# Changing a nanobody against ribosomal protein bS20

Our target is the bacterial small ribosomal subunit protein bS20.

Target sequence: MANTKSAEKRMRQSERRRMMNRQARSQMRTEIKKFRSLVEEKKFDQARSMLPGVYGIIDRTVKKGVIHQNTAARYKSRLTLHLNQSAS

Starting nanobody, numbered sequentially along the chain: QVQLVESGGGLVQPGGSLRLSCAASGFTFSDDWEGWFRQDPGKEREFVAALNTITGVTAYADSVKGRFTISRDNAKNTLYLQMNNPKPEDTAVYYCARDDMVGDPDDPDDYDYWGQGTQVTVSS

This is the structural model for those sequences.
Amino acid sequence: MANTKSAEKRMRQSERRRMMNRQARSQMRTEIKKFRSLVEEKKFDQARSMLPGVYGIIDRTVKKGVIHQNTAARYKSRLTLHLNQSAS
Amino acid sequence: QVQLVESGGGLVQPGGSLRLSCAASGFTFSDDWEGWFRQDPGKEREFVAALNTITGVTAYADSVKGRFTISRDNAKNTLYLQMNNPKPEDTAVYYCARDDMVGDPDDPDDYDYWGQGTQVTVSS
């Protein structure tokens, strides 16, 4: 009957996982916001050169289990479309 | 350019109803979360309700569950908050907000786009 110790360990592991997931999501969102800022400031060469790195962060966020692959595909498509439409 | 414009605020009696609208323009993509927040002067914005535009999942603050309903009209790109049985503590400026990336629906720091707000006053 060690359920109390096991439950406390599972709670601490769950809390640590929640914080790591929040950090990973925040890092992805920060890089996406940087990219959007470049596009809005019409710095299209910088935005285009940044795009592969942003794709990489989105993919790593999928690998960490923080977002689903369909969500990642949607984000990548939106970033690329935004740049292409803005840059004509 | 993204623009959110709230409307439908005003004076309502307790037990009545009011529907807020939030018209959006300038968006080129579907949002992940659309939300309503409210604010008293000098206080931080308080979460009211949110709707995920991709999955249809909704979230509500405990204080409004069963009384308020969030919805949207995709054809008009308009978000609604139906306020049934409002109470004096619901008096506030109501803001709509949009988050086009995965985040917590009840965290105002995760929303990047905000309207100017519409005043709702619940009187006795």

Every structure and effect we discuss is a model's prediction, plausible but untested by experiment.

## D to S at position 104, D to A at position 112

Our first mutant is predicted to diminish binding relative to its parent, the best design so far. Both changes remove negative charge from the nanobody's CDR3 loop, where D104 forms salt bridges with the target's R22 and R25, and D112 with its K33. Small, neutral side chains cannot replace those bridges, which may be why the mutant has no reliable pose.

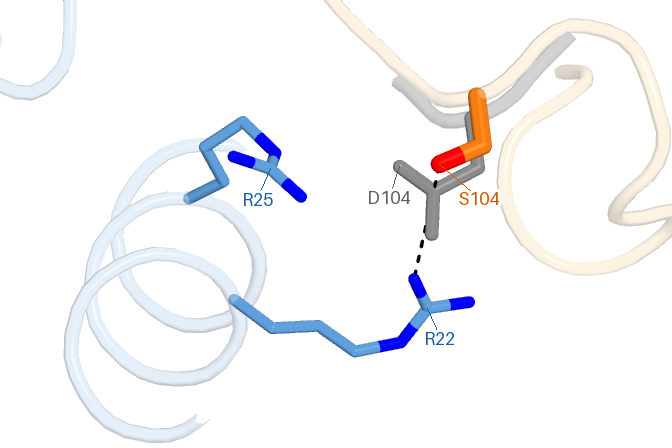
D to S at position 104 beside target R22 and R25, with the old side chain gray, the new one orange and target residues blue. Each close-up shows one of several predicted models, with close polar atoms joined by dashes; a bond that most other predictions lack is treated as absent in the text.

## V to P at position 102, D to E at position 109

Predicted affinity decreases, and the pose is again uncertain. In the parent's CDR3, V102 rests against the target's R25, I67 and Y75, and its backbone hydrogen bonds to R29 and Y75. D109 only grazes the target's K33. Proline restricts the backbone and lacks an amide hydrogen, so it is the likelier culprit.

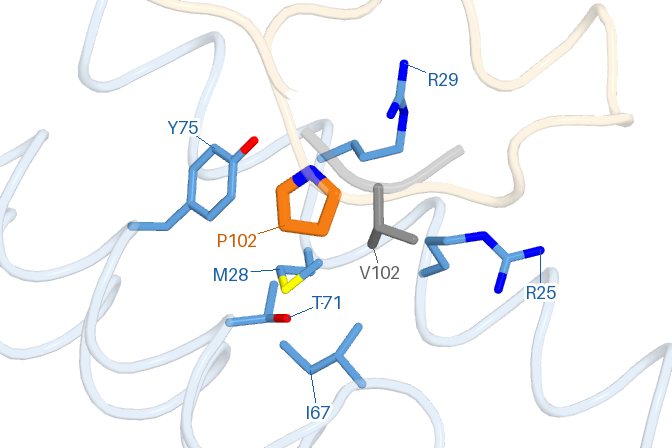
V to P at position 102, with target residues including R25, R29, I67 and Y75.

## V to I at position 102, D to G at position 104

This pair is also predicted to diminish binding, with no dependable placement on the target. Isoleucine adds bulk where valine already fits, while glycine gives up the salt bridges to the target's R22 and R25. Either could be responsible.

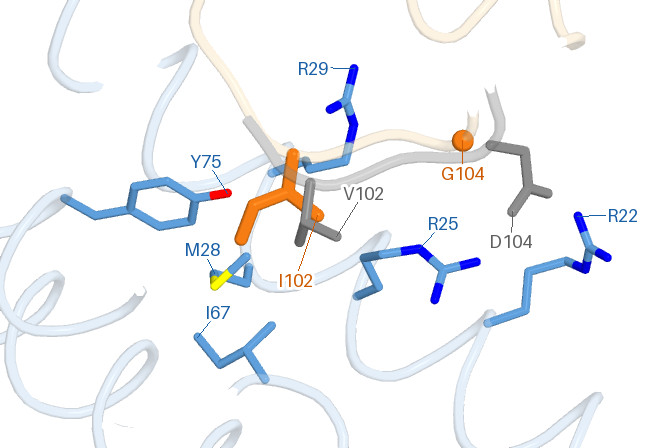
V to I at position 102 and D to G at position 104, overlaid on the parent's pose near target R22, R25, I67 and Y75.

## Y to L at position 111, Y to I at position 113

Predicted affinity decreases here too, and no convincing pose emerges. These CDR3 tyrosines merely brush the target, Y111 at R29 and Y113 at R36, so contacts explain little. Perhaps their rings support the loop's shape.

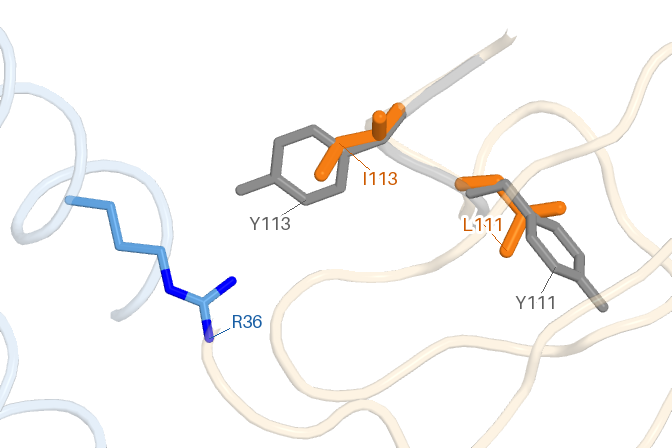
Y to L at position 111 and Y to I at position 113, overlaid on the parent's pose near target R36.

## M to I at position 101, D to A at position 112

We see another decrease in predicted affinity, without a trustworthy pose. The parent's M101, in CDR3, nestles among the target's R29, I32, K33, R36 and Y75. Isoleucine branches near the backbone and may fit poorly there, while alanine sacrifices the salt bridge to K33.

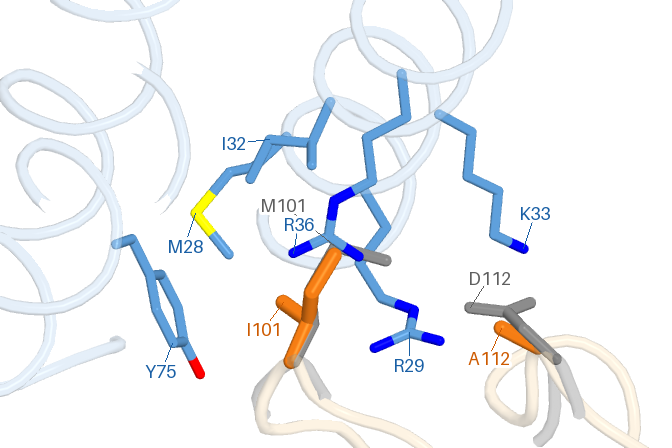
M to I at position 101 and D to A at position 112, with target residues including I32, K33, R36 and Y75.

## G to L at position 103, D to F at position 112

These CDR3 changes are predicted to boost binding. Where glycine hardly reached the target, L103 lies against its R25 and I67. F112 trades the salt bridge for packing against the target's K33, R36 and E40, whose carbon stems offer a ring somewhere to rest. So position 112 apparently can lose its charge if it gains surface.

The pose also shifts. The nanobody's D32 and I54 let go of the target's R74, while D31 forms a salt bridge with target R78, and D99 with target R36. This mutant becomes the parent.

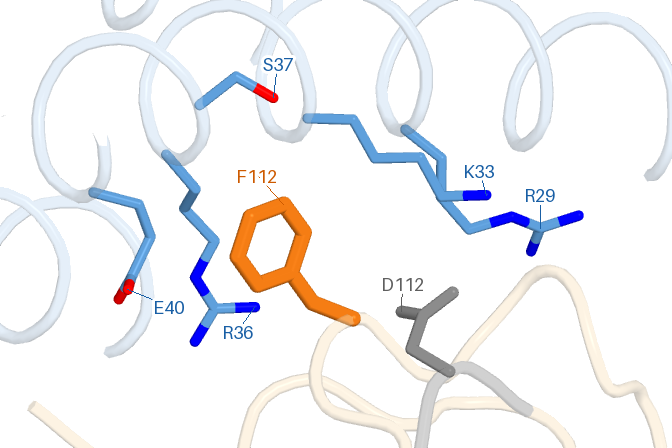
D to F at position 112, with target residues including K33, R36 and E40.

## D to N at position 31, M to V at position 101

Against the new parent, predicted affinity decreases. Neutralizing D31 in CDR1 removes its salt bridge to the target's R78. The nanobody's D32 picks one up, but D100 loses its own. The shorter V101 still touches the target's Y75 but no longer reaches L79. Lost charge and lost packing may both contribute.

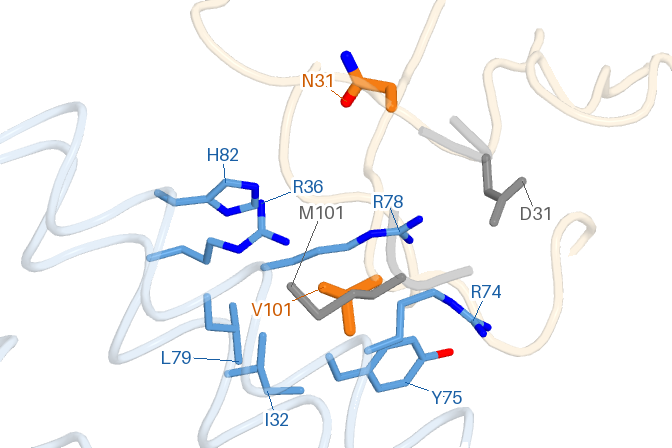
M to V at position 101 and D to N at position 31, with target residues including Y75, R78 and L79.

## V to A at position 57, Y to F at position 111

Predicted affinity is essentially unchanged, and we keep the parent. Position 57, in CDR2, has no lasting target contact either way, and position 111 loses only a glancing touch of the target's K33. The nanobody's Y113 gains a hydrogen bond to the target's E40, without evident benefit.

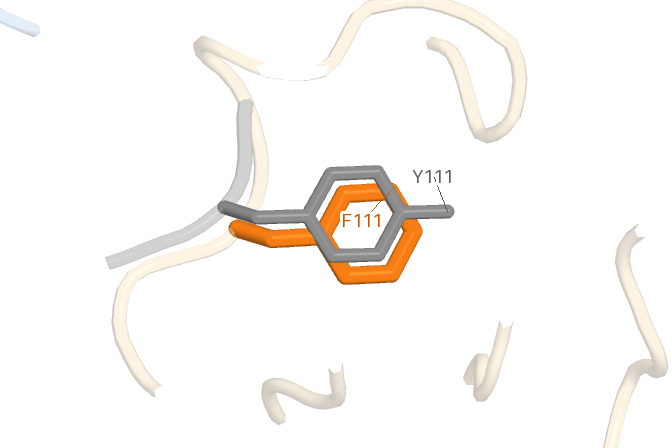
Y to F at position 111, with no target residue near enough to draw.

## M to V at position 101, Y to F at position 111

This combination is predicted to diminish binding. V101 contacts the target's I32 and Y75 but misses L79, and the nanobody's D31 loses its salt bridge to target R78. F111 only skims the surface and was tolerated in the previous mutant, so suspicion falls on valine.

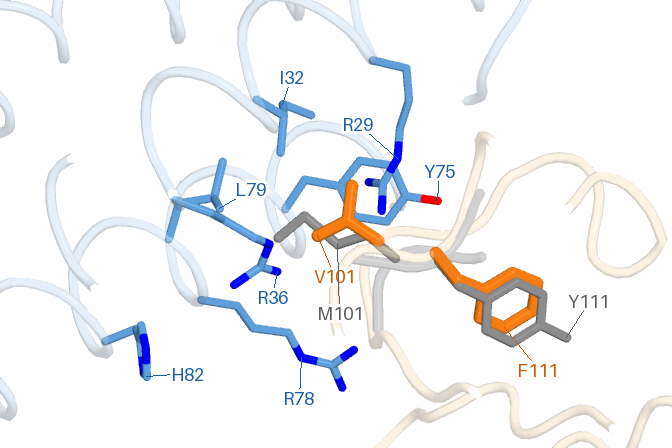
M to V at position 101 and Y to F at position 111, with target residues including R29, I32, Y75 and L79.

## I to G at position 54, M to V at position 101

Once more, predicted affinity decreases. Position 54, in CDR2, stays clear of the target before and after. V101 again falls short of the target's L79, and salt bridges from the nanobody's D100 and D110 to target R78 and R25, respectively, disappear. The pattern suggests that position 101 needs methionine's reach.

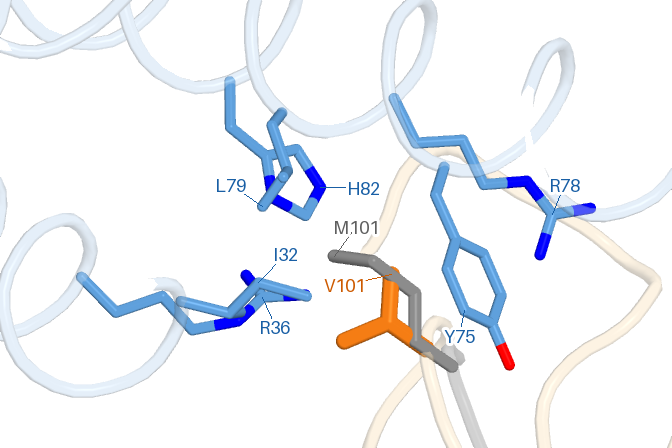
M to V at position 101, with target residues including Y75, R78 and L79.

## S to E at position 30, D to N at position 109

Predicted affinity decreases sharply, and the model cannot settle on a pose. S30, in CDR1, has no steady contact in the parent, while D109 hydrogen bonds through its backbone to the target's R29 and K33. Losing negative charge beside those basic residues could hurt, but so could the larger E30.

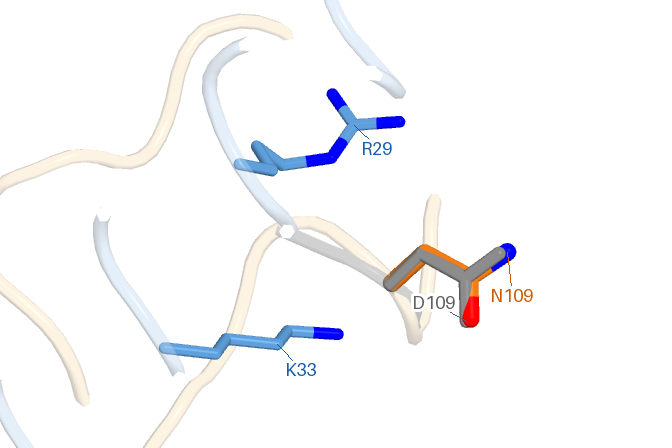
D to N at position 109, overlaid on the parent's pose near target R29 and K33.

## I to G at position 54, V to A at position 57

Together, these CDR2 changes are predicted to boost binding, and we carry both forward. Neither position holds a stable target contact, before or after. The nanobody's Y113 gains a hydrogen bond to the target's E40, but we saw that bond earlier without any benefit. The contacts leave this gain unexplained.

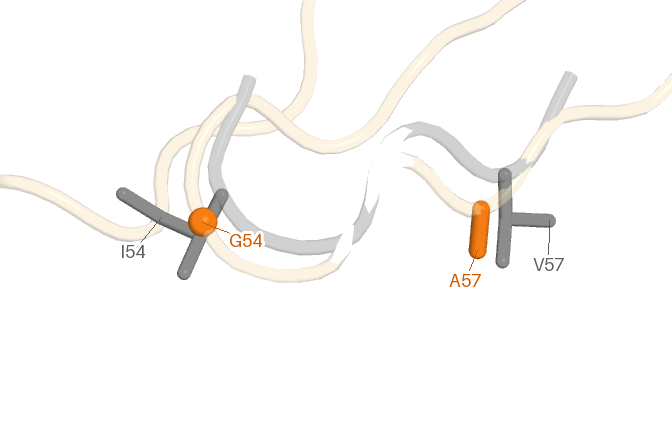
I to G at position 54 and V to A at position 57, with no target residue near enough to draw.

## M to L at position 101, D to E at position 109

This mutant is predicted to diminish binding greatly. Yet leucine keeps methionine's contacts with the target's R36, Y75, R78 and L79, and E109 even adds a salt bridge to target K33. The visible loss is next door, where the nanobody's D100 no longer hydrogen bonds to the target's H82. That only partly accounts for so large a drop.

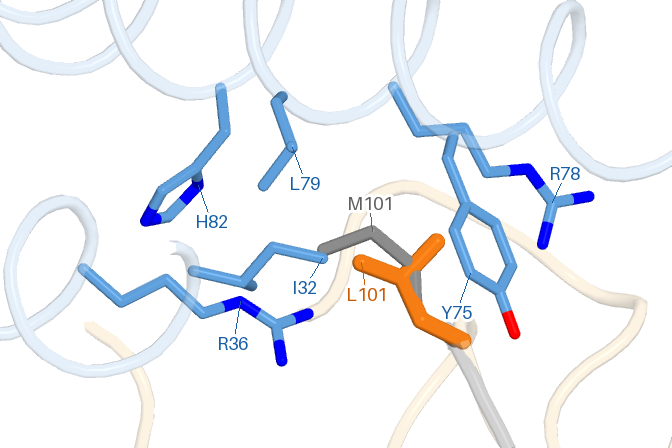
M to L at position 101, with target residues including R36, Y75, L79 and H82.

## M to L at position 101, F to Y at position 112

Again we get a large decrease in predicted affinity. L101 keeps the same partners, and Y112, like phenylalanine, lies against the target's K33, R36 and E40. Notice that the bond from D100 to the target's H82 vanishes here too. Branched leucine may disturb its neighbor, although we never see that change alone.

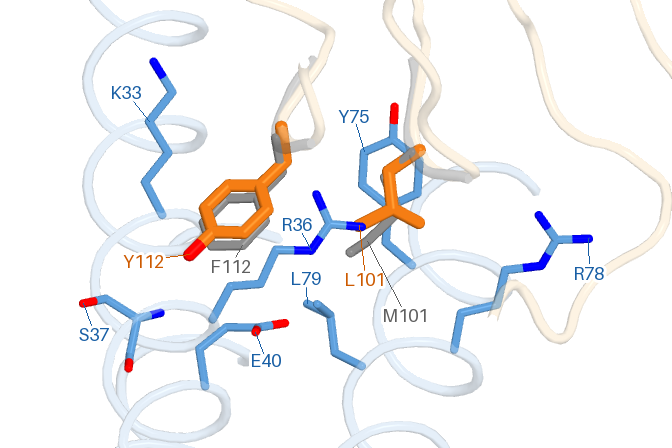
M to L at position 101 and F to Y at position 112, with target residues including K33, R36, E40 and Y75.

## L to Y at position 103, F to W at position 112

With these larger rings, predicted affinity increases. Y103 keeps leucine's contacts with the target's R25 and I67, exchanges Y75 for T71, and hydrogen bonds to the backbone of V66. W112 extends the packing to the target's S37 and hydrogen bonds to E40. Pairing broad surface with a polar group seems to outweigh the hydrogen bonds that the nanobody's M101 and Y113 lose. This is our new parent.

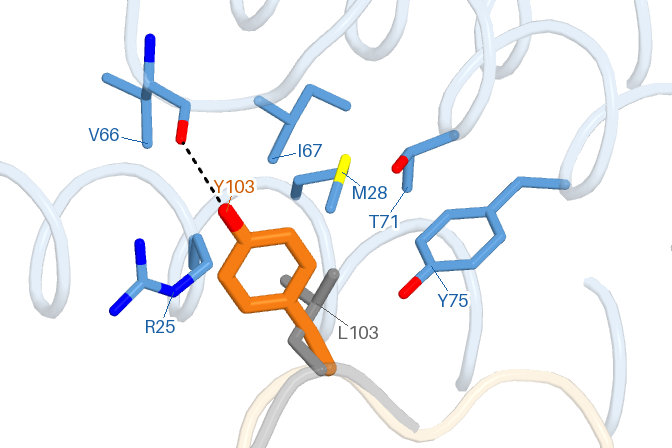
L to Y at position 103, with target residues including R25, V66, I67 and T71.

## Y to F at position 103, W to Y at position 112

Trimming both rings is predicted to diminish binding substantially. Lacking the hydroxyl, F103 loses the bond to the target's V66 and the contact with T71. Y112 gives up packing against the target's K33 and S37, and hydrogen bonds to the S37 backbone instead of E40. Both losses probably matter, but we cannot separate them, and the parent stands.

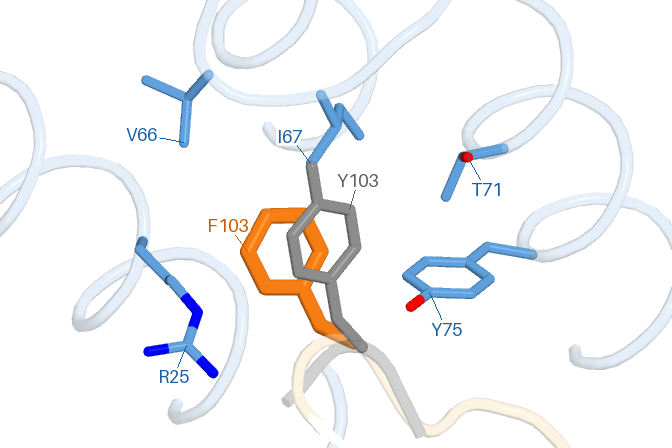
Y to F at position 103, with target residues including V66, I67, T71 and Y75.

## What this target wants

Our best design carries G54, A57, Y103 and W112. It has a confidently modelled interface and far higher predicted affinity than the starting nanobody.

Final sequence: QVQLVESGGGLVQPGGSLRLSCAASGFTFSDDWEGWFRQDPGKEREFVAALNTGTGATAYADSVKGRFTISRDNAKNTLYLQMNNPKPEDTAVYYCARDDMVYDPDDPDDYWYWGQGTQVTVSS

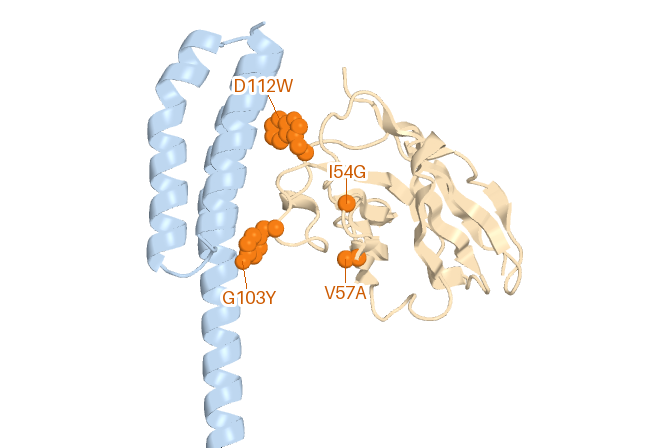
The final complex, with the target pale blue, the nanobody pale orange and the changed side chains as orange spheres.

The predictions favor an acidic CDR3 against this basic, helical surface. The nanobody's D99 and D100 pair with the target's R36, and D100 also holds R78 and H82. Its D104, D107 and D110 gather around target R29, with D104 also reaching R25. From CDR1, F29 rests on target R78 and L81.

Around those charges, the model prefers flexible methionine at position 101 and large rings that can hydrogen bond: tyrosine at 103 and tryptophan at 112. Small residues at 54 and 57 help as a pair, for unclear reasons.

Because the changes all come in pairs, our cautions are inferences. The predictions argue against branched residues at 101, replacing V102, removing the charge at 104 or 109, losing the rings at 111 and 113 together, and shrinking the rings at 103 and 112.